Student: A phenylalanine sits on a strand amid glutamates at this site on the target, an N-acetyltransferase domain-containing protein from Burkholderiaceae.

The target sequence is: MRVLVFKDRCDRVIQIELDVDCTRAVAYHHGEPVGELGIEIDASGADGSASLANLFVEPAYRRSGIAHTMLTYASREIGHSINVDRPSSHGSPEFESLCRCLAVEGAVIFN

The starting antibody Fv is: VH: QVQLTESGPGLVAPSQSLSITCTVSGFSLSEYIVHWVRQPPGKGLEWLVVIEYDGEQDYNSALKSRLSISKDNSKSQVFLKMNSLQTDDTAMYYCARKSGLAYWGQGTTLTVSS VL: DIELTQSPATLSVTPGDSVSLSCRASQSINGMLHWYQQKSHESPRLLIKYASRLESGIPSRFSGSGSGTDFTLSINSVETEDFGMYFCQQAYEYPFTFGGGTKLEIK

Tutor: Every structure and binding effect here is predicted, and no binder has been made or tested. HC and LC mark the antibody's heavy and light chains, each numbered sequentially. Each mutant is compared with the reference, the best design so far.

Student: Would LC Tyr94 to Arg with LC Phe96 to Tyr beat the starting design?

Tutor: Probably not; it is predicted to fall far short. Both original rings pack against target Pro59, and the mutant has no reliable pose. Adding charge and polarity may spoil that nonpolar contact.

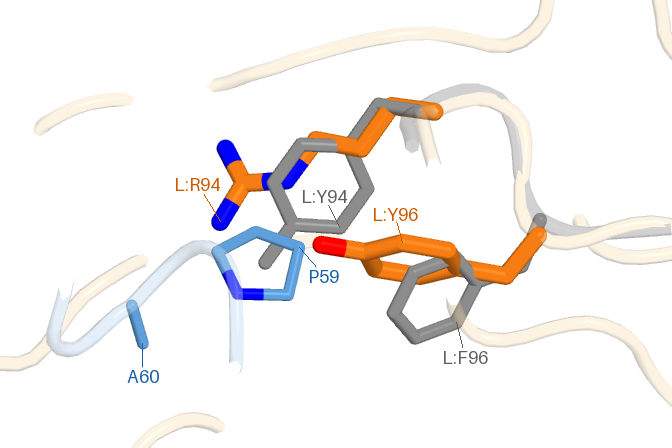
LC Tyr94 to Arg and Phe96 to Tyr, overlaid on the reference pose near target Pro59 and Ala60, with old side chains gray, new ones orange and target residues blue. Dashes in these pictures mark polar contacts in a single prediction; a bond that most other predictions lack is treated as absent in the text.

Student: Is HC Glu31 to Tyr with LC Phe96 to Gln worth it?

Tutor: Probably not; binding is predicted to fall steeply. Glu31 hydrogen-bonds to target His30 and Phe96 rests on target Pro59. The mutant's placement is uncertain, and either change could be responsible.

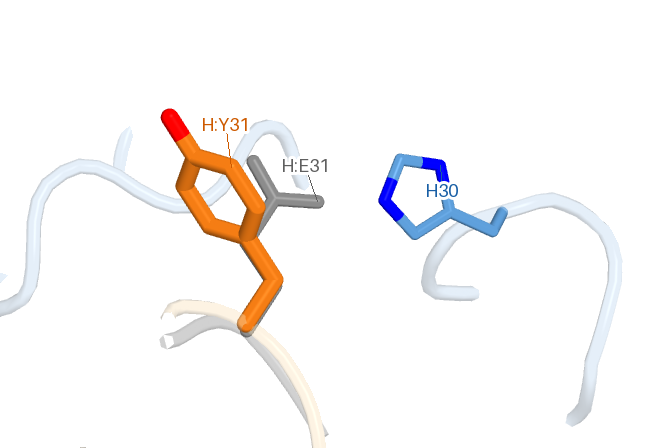
HC Glu31 to Tyr, overlaid on the reference pose beside target His30.

Student: Does HC Lys98 to Ser with LC Gly31 to Arg bind better or worse?

Tutor: Better, by prediction, so this becomes the reference. Ser98 gives up lysine's salt bridge to target Glu32. Arg31, however, packs on target Phe56, which glycine only grazed, and pairs with target Glu36. That may outweigh the loss, though neither mutation is isolated.

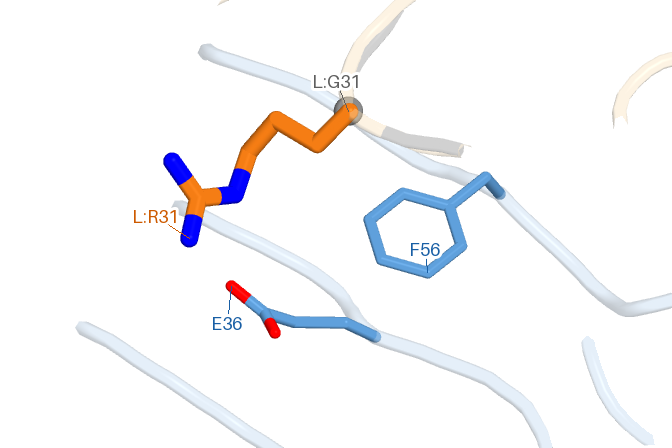
LC Gly31 to Arg, with target Glu36 and Phe56.

Student: Does HC Tyr53 to Arg with HC Gly100 to Asp improve or worsen binding?

Tutor: It worsens predicted binding greatly, leaving no dependable pose. Tyr53 packs on target Cys10 and Arg12, and Gly100's backbone hydrogen-bonds to target Glu58. Each replacement could bring like charges together.

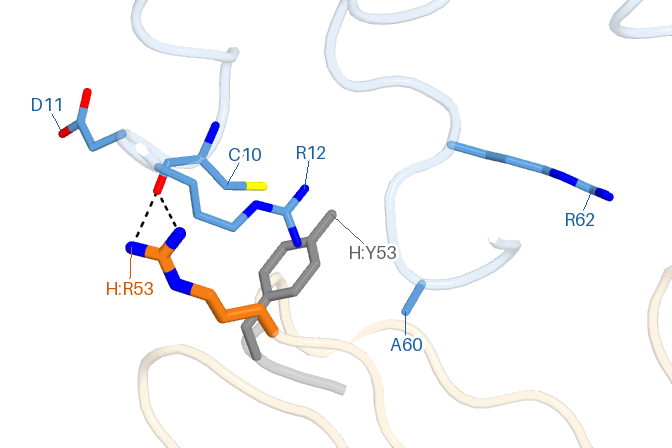
HC Tyr53 to Arg, near target Cys10, Arg12 and Ala60.

Student: Does HC Tyr32 to Leu with LC Arg53 to Val push affinity up or down?

Tutor: Far down, in the model, with no settled pose. Tyr32 lies against target His30. Arg53, though near the like-charged target Arg24, hydrogen-bonds to target Tyr28 and packs on Pro33. Valine cannot supply that bond, which may contribute.

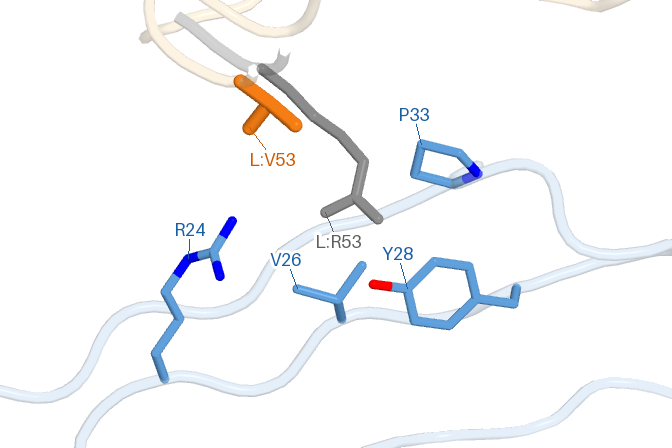
LC Arg53 to Val, near target Arg24, Tyr28 and Pro33.

Student: If LC Tyr50 to Ile were built, would it beat the reference?

Tutor: Probably not; it is expected to do far worse. Tyr50 hydrogen-bonds to the backbone of target Pro33 and packs against Pro33, Val34, Phe56 and Glu58. Isoleucine yields no trustworthy pose, suggesting that the ring, its hydroxyl or both are needed.

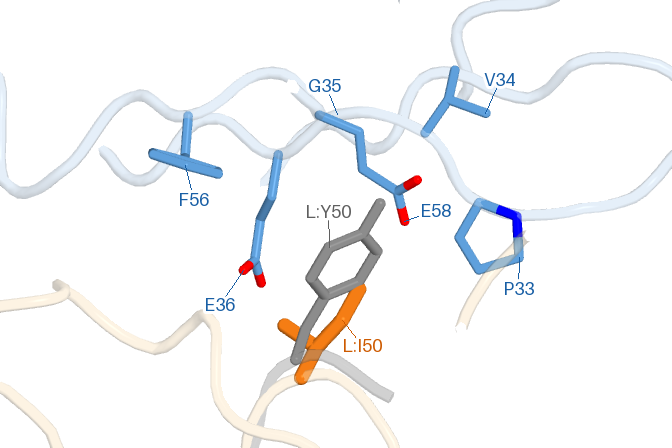
LC Tyr50 to Ile, among target Pro33, Val34, Phe56 and Glu58.

Student: Is LC Tyr94 to Thr worthwhile?

Tutor: Probably not; a large loss of binding is predicted, with no convincing pose. Aromatic rings stack well against proline, and threonine presumably cannot cover target Pro59 as tyrosine does.

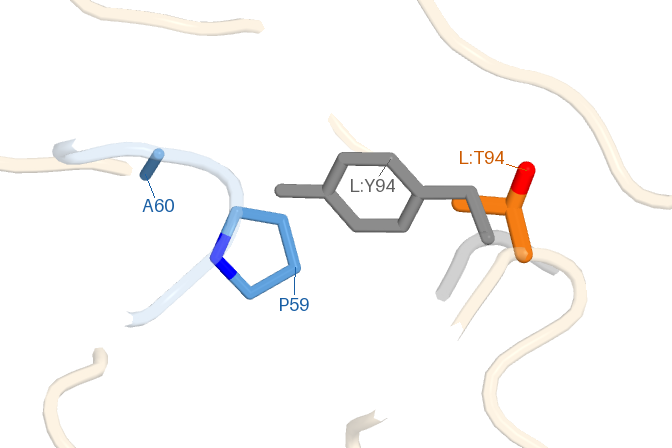
LC Tyr94 to Thr, overlaid on the reference pose near target Pro59 and Ala60.

Student: Before I order HC Tyr32 to His with LC Tyr92 to Asn, is it better or worse?

Tutor: Better; predicted binding improves, and both mutations carry forward. Asn92 keeps the backbone hydrogen bond to target Arg62 and adds one from its side chain, while His32 only brushes target His30. LC Arg31 gains packing on target Asn54 but loses its salt bridge. The added bond may help, but the credit belongs to the pair.

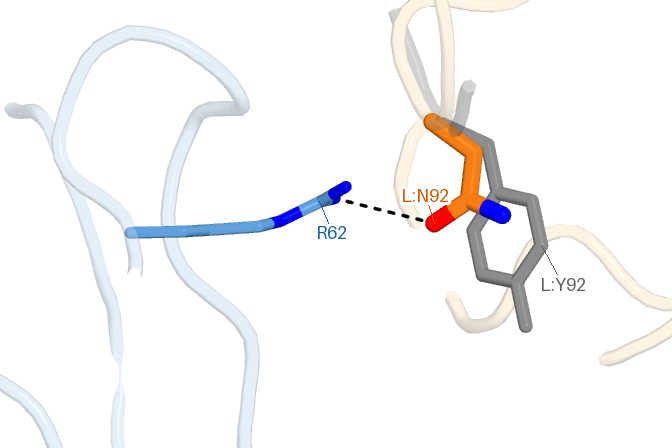
LC Tyr92 to Asn, beside target Arg62.

Student: Can you tell me whether LC Tyr50 to Lys with LC Phe96 to Val helps or hurts?

Tutor: It hurts predicted binding badly, and the pose is unresolved. Tyr50 now hydrogen-bonds to target Glu58 as well as Pro33, and Phe96 covers target Pro59. Lysine's charge apparently cannot make up for removing these rings.

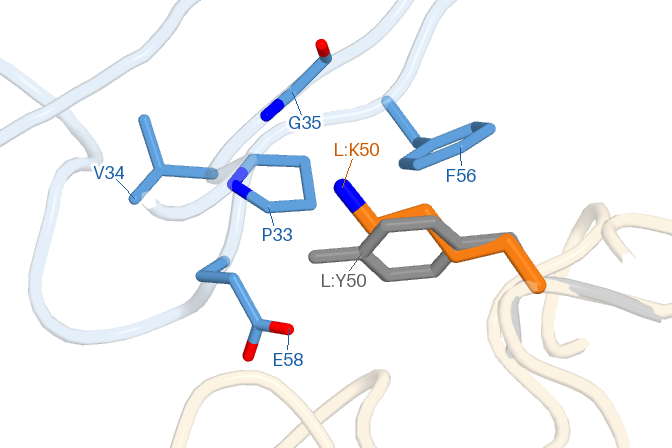
LC Tyr50 to Lys, overlaid on the reference pose near target Pro33, Phe56 and Glu58.

Student: Which way does LC Arg31 to Asn move affinity?

Tutor: Sharply down, by prediction. Asparagine still touches target Phe56 but loses target Asn54, and new HC contacts with target His30 and Cys10 don't compensate. Arginine's reach or charge seems important here.

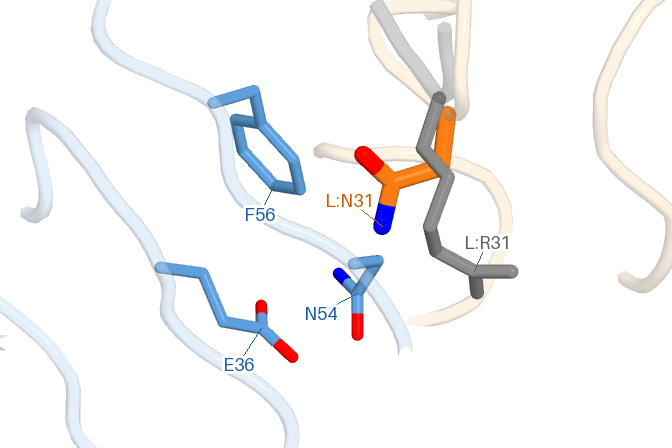
LC Arg31 to Asn, with target Glu36, Asn54 and Phe56.

Student: Would HC His32 to Phe with LC Arg53 to Leu outdo the reference?

Tutor: Probably not; it is predicted to fall short. Phe32 packs more fully on target His30. Leu53 keeps target Pro33 and removes the like charge near Arg24, but loses the hydrogen bond to Tyr28, which may matter more.

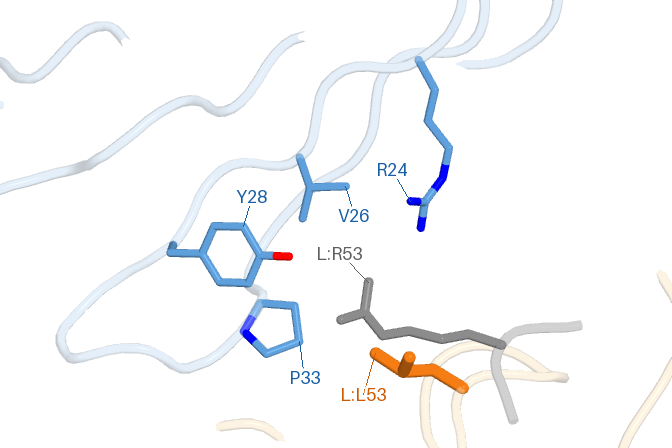
LC Arg53 to Leu, near target Arg24, Tyr28 and Pro33.

Student: I'm thinking about LC Tyr50 to Ile with LC Arg53 to His. Worth it?

Tutor: Probably not; predicted binding drops heavily, with no credible pose. Both original residues grip target Pro33. Ile50 is already damaging alone, so this says little about histidine.

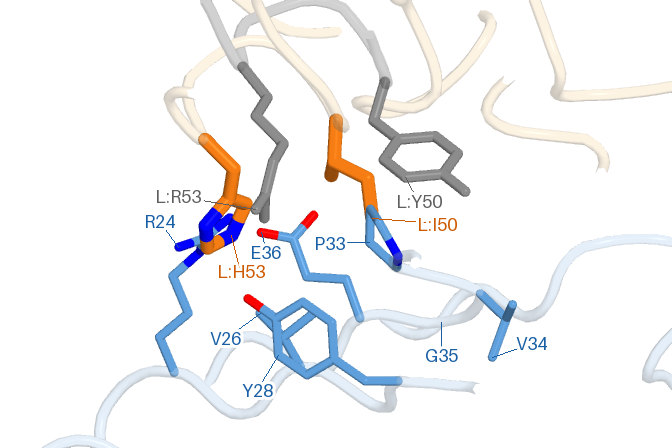
LC Tyr50 to Ile and Arg53 to His, near target Tyr28, Pro33 and Val34.

Student: Would LC Arg53 to Asn with LC Tyr94 to Arg bind better or worse?

Tutor: Much worse, as modelled, and its position is uncertain. The original residues hold target Tyr28, Pro33 and Pro59. Losing Tyr94's ring might suffice, judging from the threonine mutant.

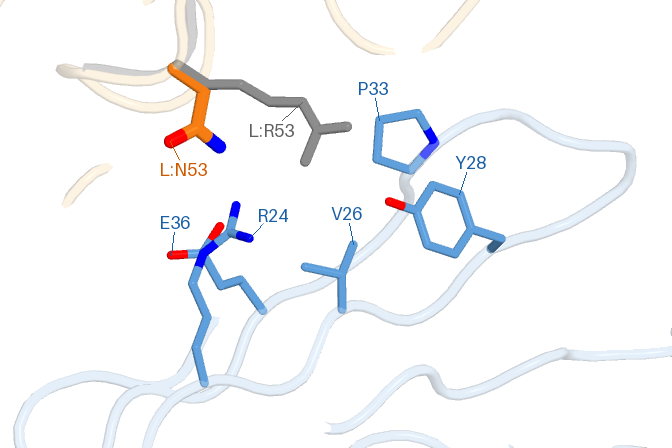
LC Arg53 to Asn, overlaid on the reference pose near target Arg24, Tyr28 and Pro33.

Student: Does HC Glu31 to Asn with LC Met32 to Trp improve or worsen things?

Tutor: It worsens computed binding severely, with no reliable pose. Glu31 touches target His30, while Met32 fits against target Phe56, Val57 and Glu58. Tryptophan may be too bulky there, though the mutations can't be separated.

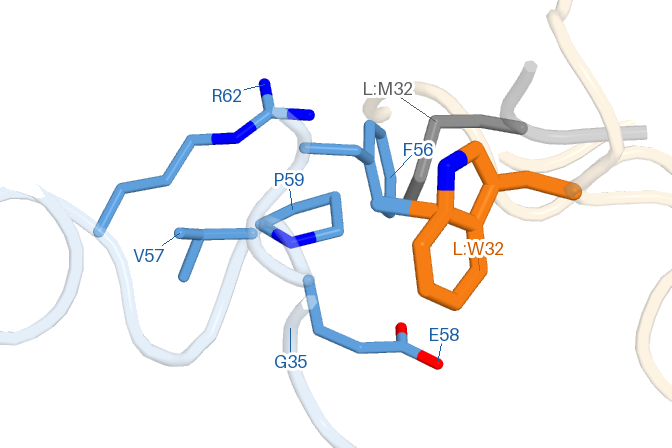
LC Met32 to Trp, near target Phe56, Val57 and Glu58.

Student: Does HC Ser99 to Thr send affinity up or down?

Tutor: Neither direction, the prediction suggests, so serine stays. Both hydroxyl-bearing residues hydrogen-bond to the backbone of target Pro33. Threonine swaps packing on target Glu32 and Pro33 for Glu58, apparently an even trade.

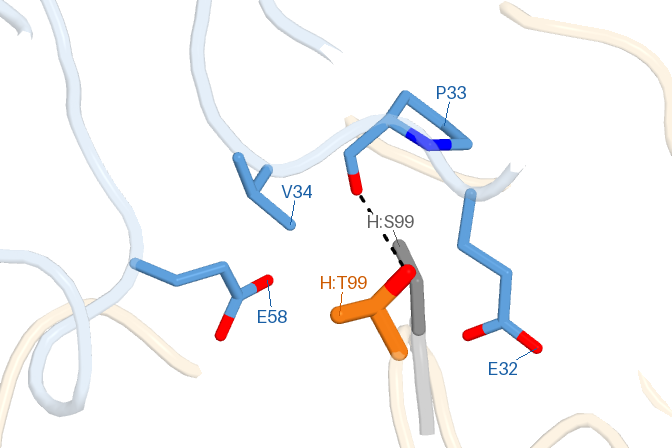
HC Ser99 to Thr, with target Glu32, Pro33 and Glu58.

Student: Assuming HC Glu31 to Ser with HC Gly100 to Phe were built, would it beat the reference?

Tutor: Probably not; it is predicted to trail far behind, without a clear pose. Glu31 packs on target His30, and Gly100 just skims target Glu58. Serine may lack reach, or phenylalanine may crowd the loop.

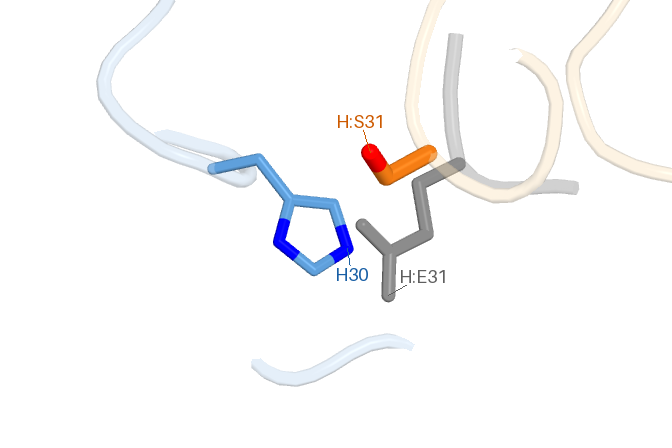
HC Glu31 to Ser, beside target His30.

Student: Is LC Met32 to Leu worth making?

Tutor: Probably, yes; a gain in binding is predicted, and it becomes the reference. Leucine keeps target Phe56 but releases Val57 and Glu58. Meanwhile HC Ser99 hydrogen-bonds to target Glu58, LC Tyr50 packs on target Glu36, and LC Arg53 forms a salt bridge with Glu36. A more compact side chain may let its neighbors settle closer.

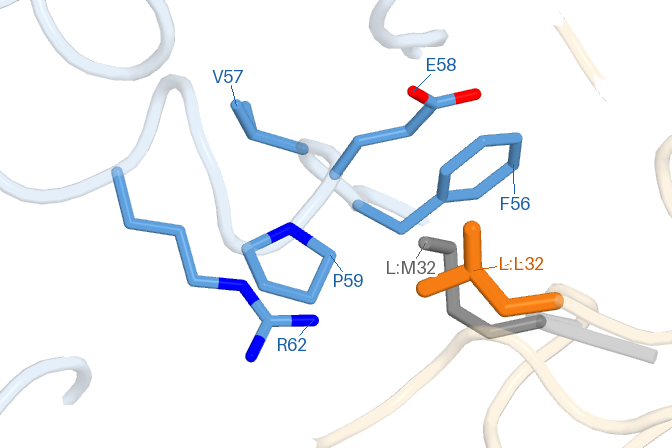
LC Met32 to Leu, near target Phe56, Val57 and Glu58.

Student: Which design is best overall?

Tutor: That one, predicted to bind far better than the start, with a confidently modelled interface. It carries HC Tyr32 to His and Lys98 to Ser, plus LC Gly31 to Arg, Met32 to Leu and Tyr92 to Asn.

Its sequence is: VH: QVQLTESGPGLVAPSQSLSITCTVSGFSLSEHIVHWVRQPPGKGLEWLVVIEYDGEQDYNSALKSRLSISKDNSKSQVFLKMNSLQTDDTAMYYCARSSGLAYWGQGTTLTVSS VL: DIELTQSPATLSVTPGDSVSLSCRASQSINRLLHWYQQKSHESPRLLIKYASRLESGIPSRFSGSGSGTDFTLSINSVETEDFGMYFCQQANEYPFTFGGGTKLEIK

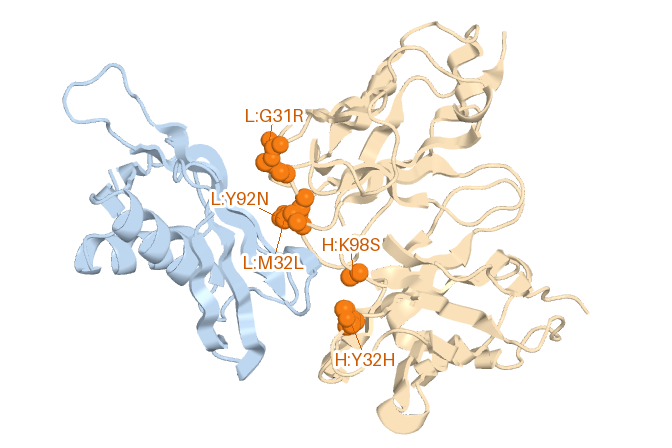
The final complex, with the target pale blue, the binder pale orange and side chains that differ from the start as orange spheres.

Student: What does this target want from a binder?

Tutor: The predictions favor tyrosine at LC 50, spanning target Pro33, Phe56 and Glu58. Around target Phe56, they favor a long, positive arginine at LC 31 and a compact leucine at LC 32. Target Pro59 suits aromatic rings, with clearer evidence for LC Tyr94 than for LC Phe96.

Polar partners complete the modelled interface: LC Arg53 for target Tyr28 and Glu36, LC Asn92 for target Arg62, and serine or threonine at HC 99 for the backbone of target Pro33.

The predictions argue against removing the rings at LC 50 and 94 or shortening LC Arg31. More tentatively, since the evidence comes from paired mutations, they discourage extra bulk at LC 32 and replacing LC Arg53, LC Phe96, HC Glu31, HC Tyr53 or HC Gly100.